Editing a minibinder against a bacterial RNA-binding protein

The surface covered by the binder is a largely hydrophobic patch of beta strands and adjoining loops, with a tryptophan to one side and backbone groups available for hydrogen bonding. It belongs to an RNA-binding protein from the Terrabacteria group, possibly a single domain of it. The binder is a helical protein of 79 residues. All structures and binding effects described here are predictions, not measurements.

Target sequence: MCLATVYIEDDGQREEVMQDVAWIKPESSGLQLINFLGESRLLQARIKSVDLVDGLIVLERMTADLPQNDIQLEEESDGRNDSYI

Starting binder: SMLMRIIIIIKIILANLDPELFEKAKEQAKRLGPTAEKLAEIAEELFRKVQNGEDISPEELAKEFEERAMKFLAEAANN

Folding the sequences together gives this model.
């Protein structure tokens, strides 16, 4: 199945992060990418651009001082866990 | 298919509520043709609901967009 392919761009080079991405959920510290199988990744990045013709999404890394360990609390879609008001 | 990829990308942009990305996606949709342009217009209607203060989650926006987009494609295929 051909869904969106997500790349991340570092120093003018793009690296493929995930194929067949069905959803990207915004988080306070980045983006949660979810493919059609329900596999997820949390990346400290922002969406830089999209390409509807080729079905691409390009991310760019954010400057971050925080560890990338917060996603292990809940792998399921539970939005109340991240409700820091 | 190309239309499914377009739907998924527009759905993602809607959920991220990024107006600059949305404007760029609309420009691309116009160049792809009237079907893609209509998909972007459906998404714009939903984006305006959030701008008008409706309490709609990103997941609800994405679901509503996908439903309207698929309905539109089904109706277009019958004509």
């Amino acid at each position: 199945m051909c869904l969106a392919t997500v790349y991340i761009e570092d120093d003018g080079q793009r690296e493929e992060v995930m194929q067949d991405v069905a959803w990207i959920k915004p988080e306070s510290s980045g983006l949660q990418l979810i493919n059609f199988l329900g596999e997820s990744r949390l990346l400290q990045a922002r969406i830089k651009s999209v390409d509807l013709v080729d079905g691409l999404i390009v991310l760019e890394r954010m400057t971050a001082d925080l560890p990338q360990n917060d996603i292990q609390l809940e792998e399921e879609s539970d939005g109340r866990n991240d409700s820091y008001i | 298919s190309m239309l499914m990829r377009i739907i998924i990308i527009i759905k993602i942009i809607l959920a991220n509520l990024d107006p600059e990305l949305f404007e760029k996606a609309k420009e691309q949709a116009k160049r792809l043709g009237p079907t893609a342009e209509k998909l972007a217009e459906i998404a714009e209607e939903l984006f305006r609901k959030v701008q008008n203060g409706e309490d709609i989650s990103p997941e609800e926006l994405a679901k509503e967009f996908e439903e309207r987009a698929m309905k539109f494609l089904a109706e277009a295929a019958n004509n």

The binder's first helix lays Ile9 and Ile12 against the target's strands. Its second supplies Gln28, which hydrogen-bonds to the backbone of target Val50 and Leu52, and its fourth sets Ala62 beside target Trp23. Each step edits the incumbent, the best binder so far, and is compared with it. Edited residues are always the binder's.

The first step, I8Q/K11L/Q28E, sends computed binding sharply down. Gln8 trades nonpolar contacts for a hydrogen bond to the backbone of target Ala22, and Leu11 only grazes target Trp23. Glu28 loses the bond to target Val50 and brings negative charge near target Asp51, a plausible source of repulsion.

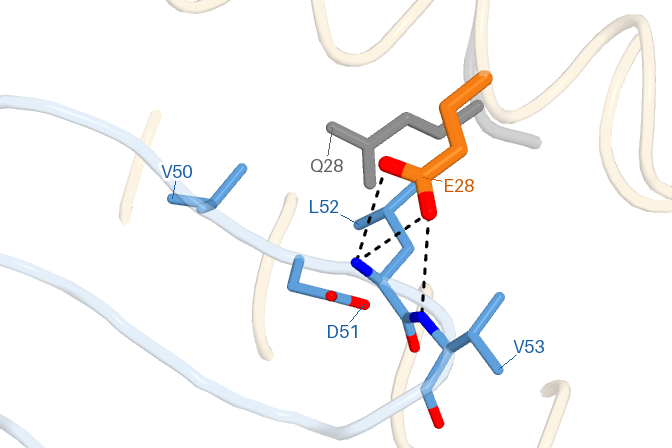
Q28E beside target Val50, Asp51 and Leu52, with the old side chain gray, the new one orange and target residues blue. Throughout, dashed lines are the polar contacts of just the one model drawn; the text goes by what most predictions agree on, which may be fewer bonds.

With S1A/K11Y, predicted affinity decreases greatly. Ala1 gives up a marginal contact with target Cys2, while Tyr11 lies against target Trp23 as the lysine did. These small differences do not explain the loss.

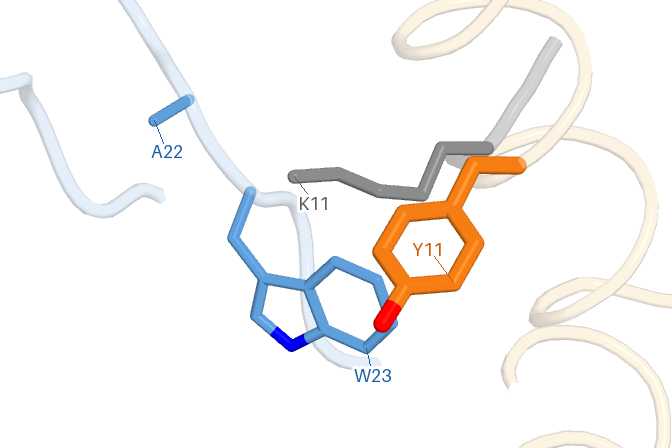
K11Y with target Ala22 and Trp23.

I8F/A15Y/L21I is predicted to be tolerated. Phe8 keeps target Leu3 but loses Ala22, Tyr15 reaches past target Trp23 to Lys25 and Pro26, and Ile21 exchanges target Ser49 for Lys48 and Val50. The wider reach brings no net benefit, so the starting design stays.

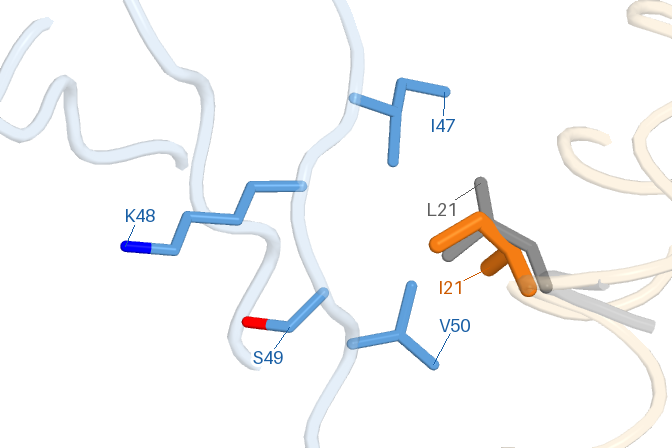
L21I with target Ile47, Lys48, Ser49 and Val50.

I6T/I9V leaves computed binding about level. Thr6 largely withdraws from target Leu52, which binder Ile10 now touches. The shorter Val9 loses target Ala4 but retains Val50, Leu52, Gly55 and Ile57, apparently enough of this hydrophobic site.

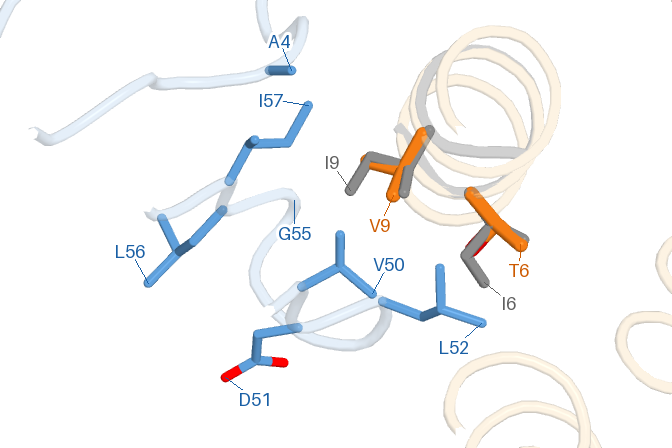
I9V and I6T near target Val50, Leu52 and Ile57.

The variant I9W/A25I is predicted to bind much worse. Trp9 loses target Val50 and spreads onto Asp51 and Leu56, while Ile25 presses closer to target Val50 and Leu52. Binder Arg5, Ile6 and Leu21 all lose contacts, suggesting that the added bulk unseats the helices.

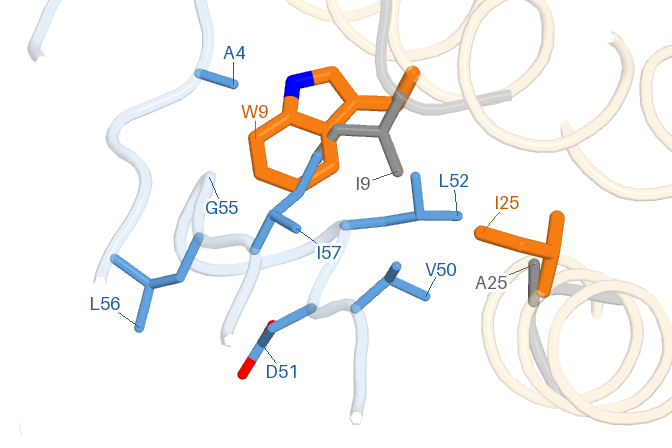
I9W and A25I near target Val50, Asp51 and Leu52.

R5F/I9K/Q28N is predicted to be severely damaging. The complex cannot be modelled reliably, so the new contacts are unknown. Lys9 would put a charge into a hydrophobic site, and the shorter Asn28 might not reach the target backbone.

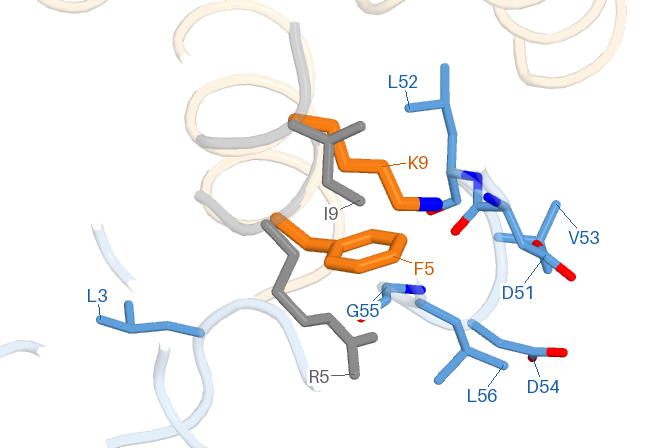
I9K and R5F, with the variant overlaid on the earlier design's pose, near target Leu3, Leu52 and Gly55.

Under I8W/A25Q, computed binding goes down. Trp8 keeps target Leu3 and Ala22 and adds a hydrogen bond to the latter's backbone, while Gln25 remains peripheral. Binder Ile9 loses target Ile57, so the large ring may disturb its neighbour's fit.

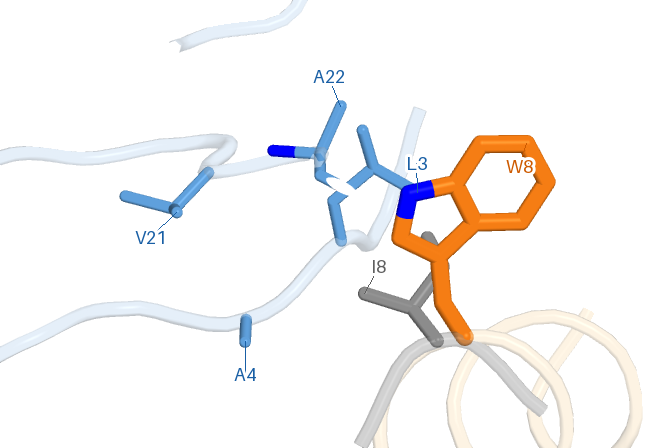
I8W with target Leu3, Val21 and Ala22.

Predicted affinity decreases steeply for I8Y/Q28K/A62S. Tyr8 hydrogen-bonds to the backbone of target Val21 and Ala22, but Lys28 loses its bond to target Leu52. Ser62 leaves target Trp23, as do binder Lys11 and Ile12. The new bonds seem poor compensation for uncovering that ring.

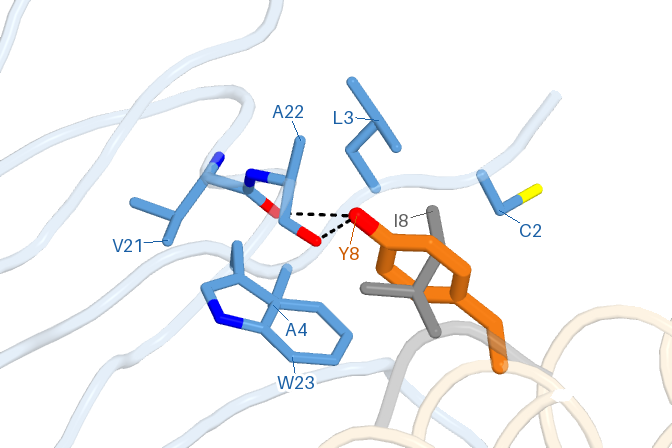
I8Y with target Leu3, Ala22 and Trp23.

I9M/K11Q makes little difference to predicted affinity. Met9 touches target Ala4, Leu52 and Gly55 while releasing Val50 and Ile57, and Gln11 only brushes target Trp23. Like valine, methionine appears to be an acceptable aliphatic filler at position 9.

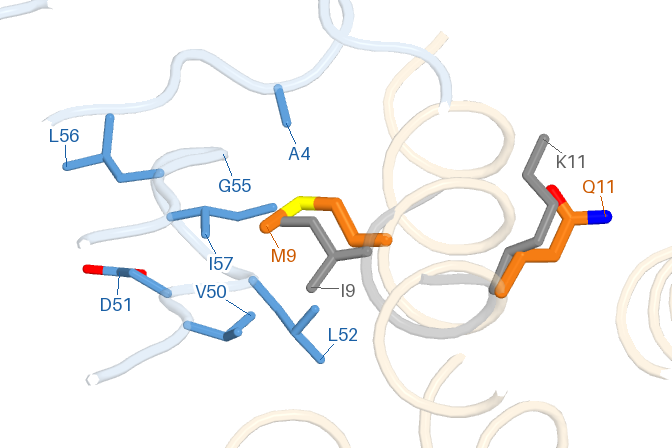
I9M and K11Q, shown with target Ala4, Leu52 and Gly55.

With I8T/F22L, computed binding goes up, and the variant becomes the incumbent. Thr8 retains target Leu3 and Ala22 with a smaller, more polar side chain. Position 22, in the second helix, has no persistent target contact before or after. The contacts do not reveal which edit helps.

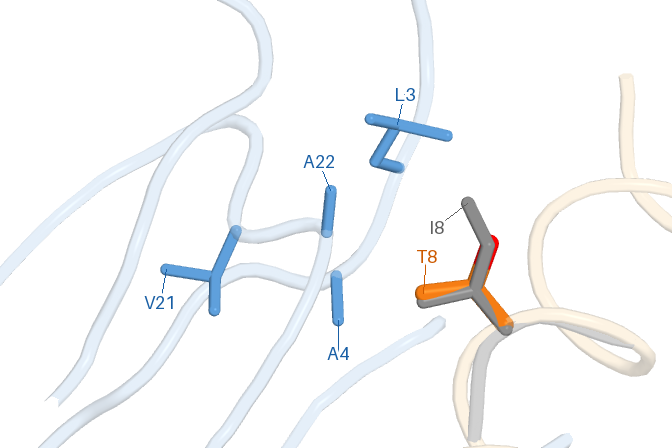
I8T with target Leu3 and Ala22.

L39I/P58G is predicted to be advantageous and is also carried forward. Neither new residue steadily touches the target, but binder Lys63 now meets target Trp23. Replacing the rigid proline, which only skimmed that ring, may let the fourth helix settle differently.

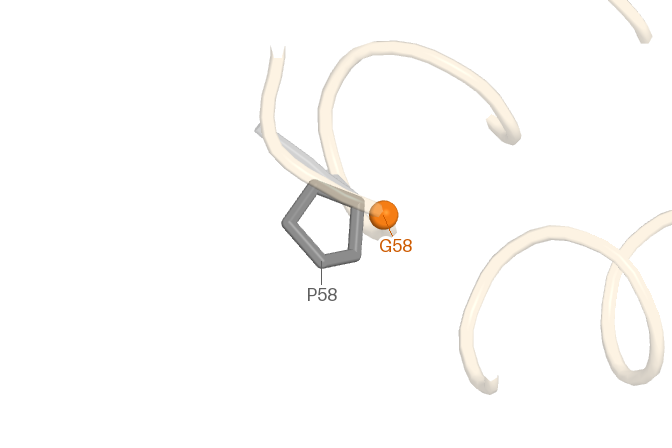
P58G, with the old binder overlaid on the new pose and no target residue near enough to draw.

For I13T/Q28K, predicted affinity decreases markedly. Thr13 loosens the nonpolar contact with target Val50, and Lys28 still touches target Leu52 but forms neither backbone hydrogen bond. Glutamine's amide can both donate and accept such bonds, whereas lysine's amine only donates.

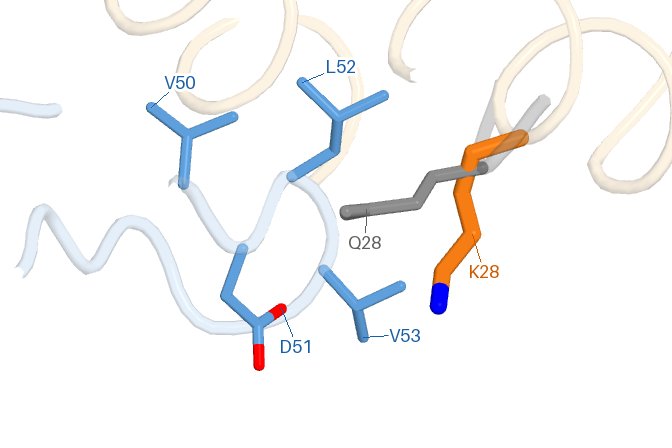
Q28K with target Val50, Asp51 and Leu52.

T8I/K63E is predicted to bind worse. The restored Ile8 touches target Ala22 but not Leu3, and binder Lys11 loses the hydrogen bond it makes to that alanine's backbone in the incumbent. Glu63 drifts off target Trp23. Either edit could be responsible.

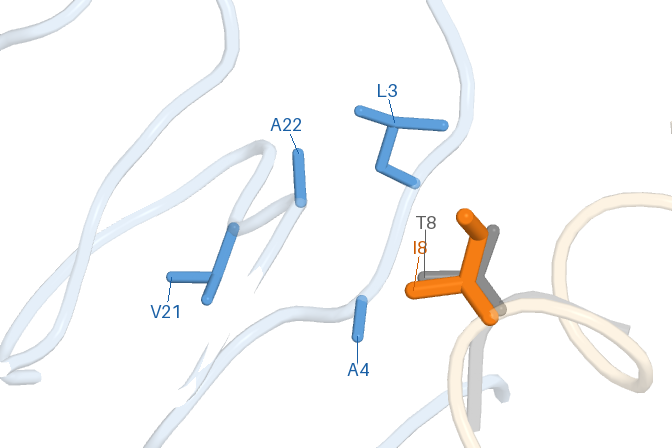
T8I with target Leu3 and Ala22.

K11R/I12V/A62V takes computed binding far down. Arg11 preserves the lysine's contacts, but Val12 no longer reaches target Ala22 or Trp23. Val62 still touches the tryptophan while binder Ala15 and Lys63 lose it. Even conservative changes of size seem able to spoil the fit here.

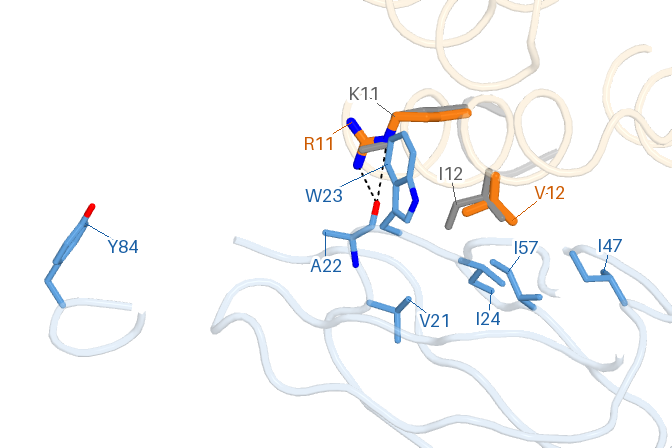
I12V and K11R near target Ala22, Trp23, Ile24 and Ile57.

The step A15Q/E59K/E66A is predicted to be damaging. Gln15 adds target Pro26, Ala66 stays clear of the target, and binder Lys63 loses target Trp23. Lys59 gives up the glutamate's light contact with target Trp23 and Lys25, perhaps because the two lysines repel.

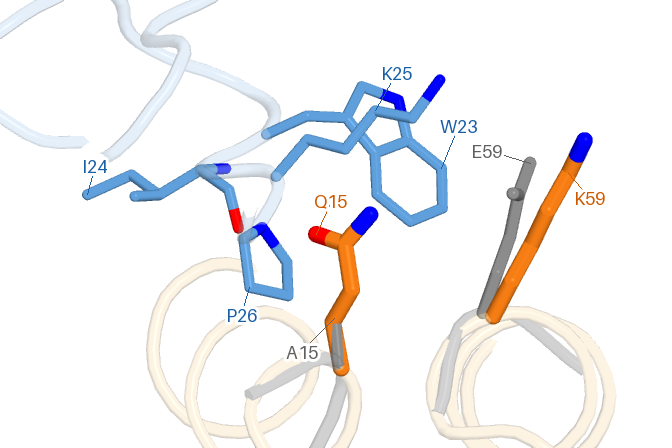
A15Q and E59K with target Trp23, Lys25 and Pro26.

With R5K/T35Y/K63E, predicted affinity increases, giving a new incumbent. Lys5 keeps target Cys2 and exchanges Leu3 for Gly55, while Tyr35 has no lasting target contact. Glu63 now rests against target Trp23, and binder Glu59 forms a salt bridge with target Lys25. Since K63E also appeared in a variant predicted to bind worse, the gain cannot simply be credited to it.

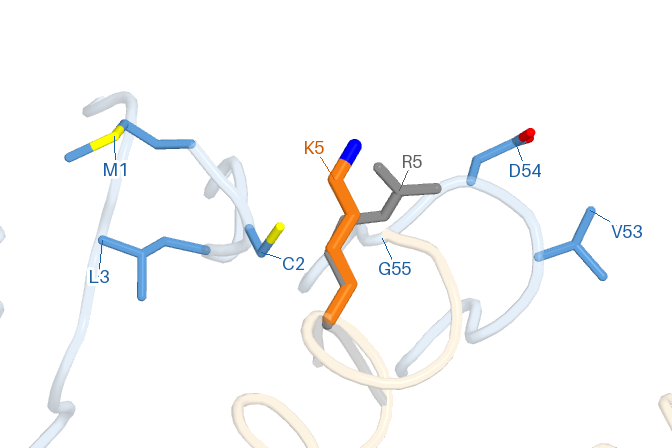
R5K with target Cys2, Leu3 and Gly55.

Computed binding goes down heavily with A29E/L32V/E63K. Glu29 makes no stable contact, and the shorter Val32 loses target Leu52 and hardly reaches Val53. Lys63 still meets target Trp23, but the salt bridge from binder Glu59 disappears. Both the thinner hydrophobic cover and the lost ion pair may contribute.

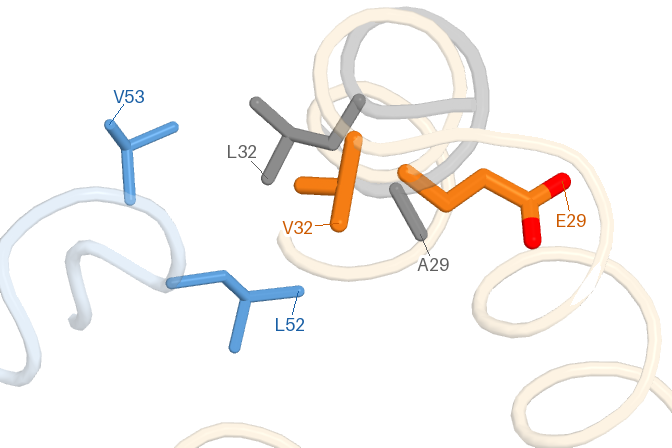
L32V and A29E with target Leu52 and Val53.

Q28V/A62R is predicted to bind far worse. Val28 touches target Leu52, but its side chain cannot hydrogen-bond. The long, charged Arg62 loses target Trp23, and so do binder Lys11 and Ile12, suggesting disruption on both sides of the interface.

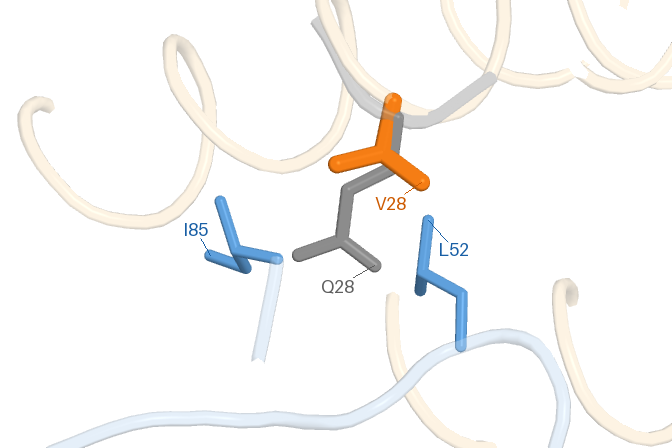
Q28V near target Leu52 and Ile85, with the old binder overlaid on the new pose.

The best design overall carries R5K/I8T/F22L/T35Y/L39I/P58G/K63E. It is predicted to bind much better than the start, with a confidently modelled interface.

Final binder: SMLMKIITIIKIILANLDPELLEKAKEQAKRLGPYAEKIAEIAEELFRKVQNGEDISGEELAEEFEERAMKFLAEAANN

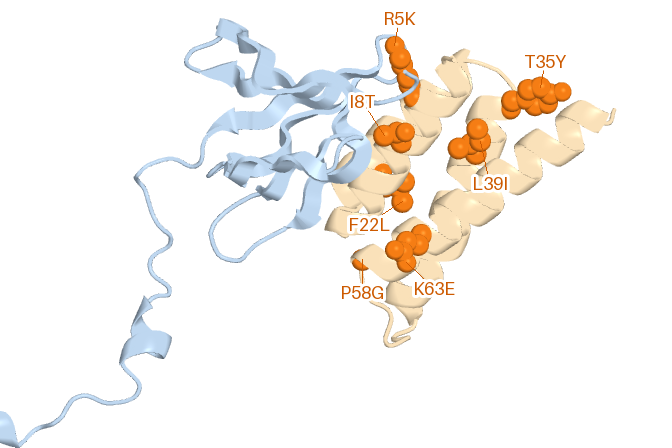
The final complex, with the target pale blue, the binder pale orange and side chains that differ from the start as orange spheres.

Because the edits came in groups, the lessons are inferences. The predictions favor aliphatic cover for target Val50, Leu52, Val53 and Ile57, supplied by binder Ile9, Ile12, Ile13 and Leu32. Position 9 accepts valine or methionine, and a small threonine suffices at position 8, over target Leu3 and Ala22. They also favor enclosing target Trp23 with binder Lys11, Ile12, Ala15 and Ala62, and placing an acid at position 59 near target Lys25. The amides of binder Asn16 and Gln28 suit the exposed backbone of target Ile24 and of Val50 and Leu52, respectively.

The changes to avoid are those found in variants with much lower predicted affinity: tryptophan or lysine at position 9, shorter side chains at 12, 13 or 32, and every tested replacement of Gln28 or Ala62.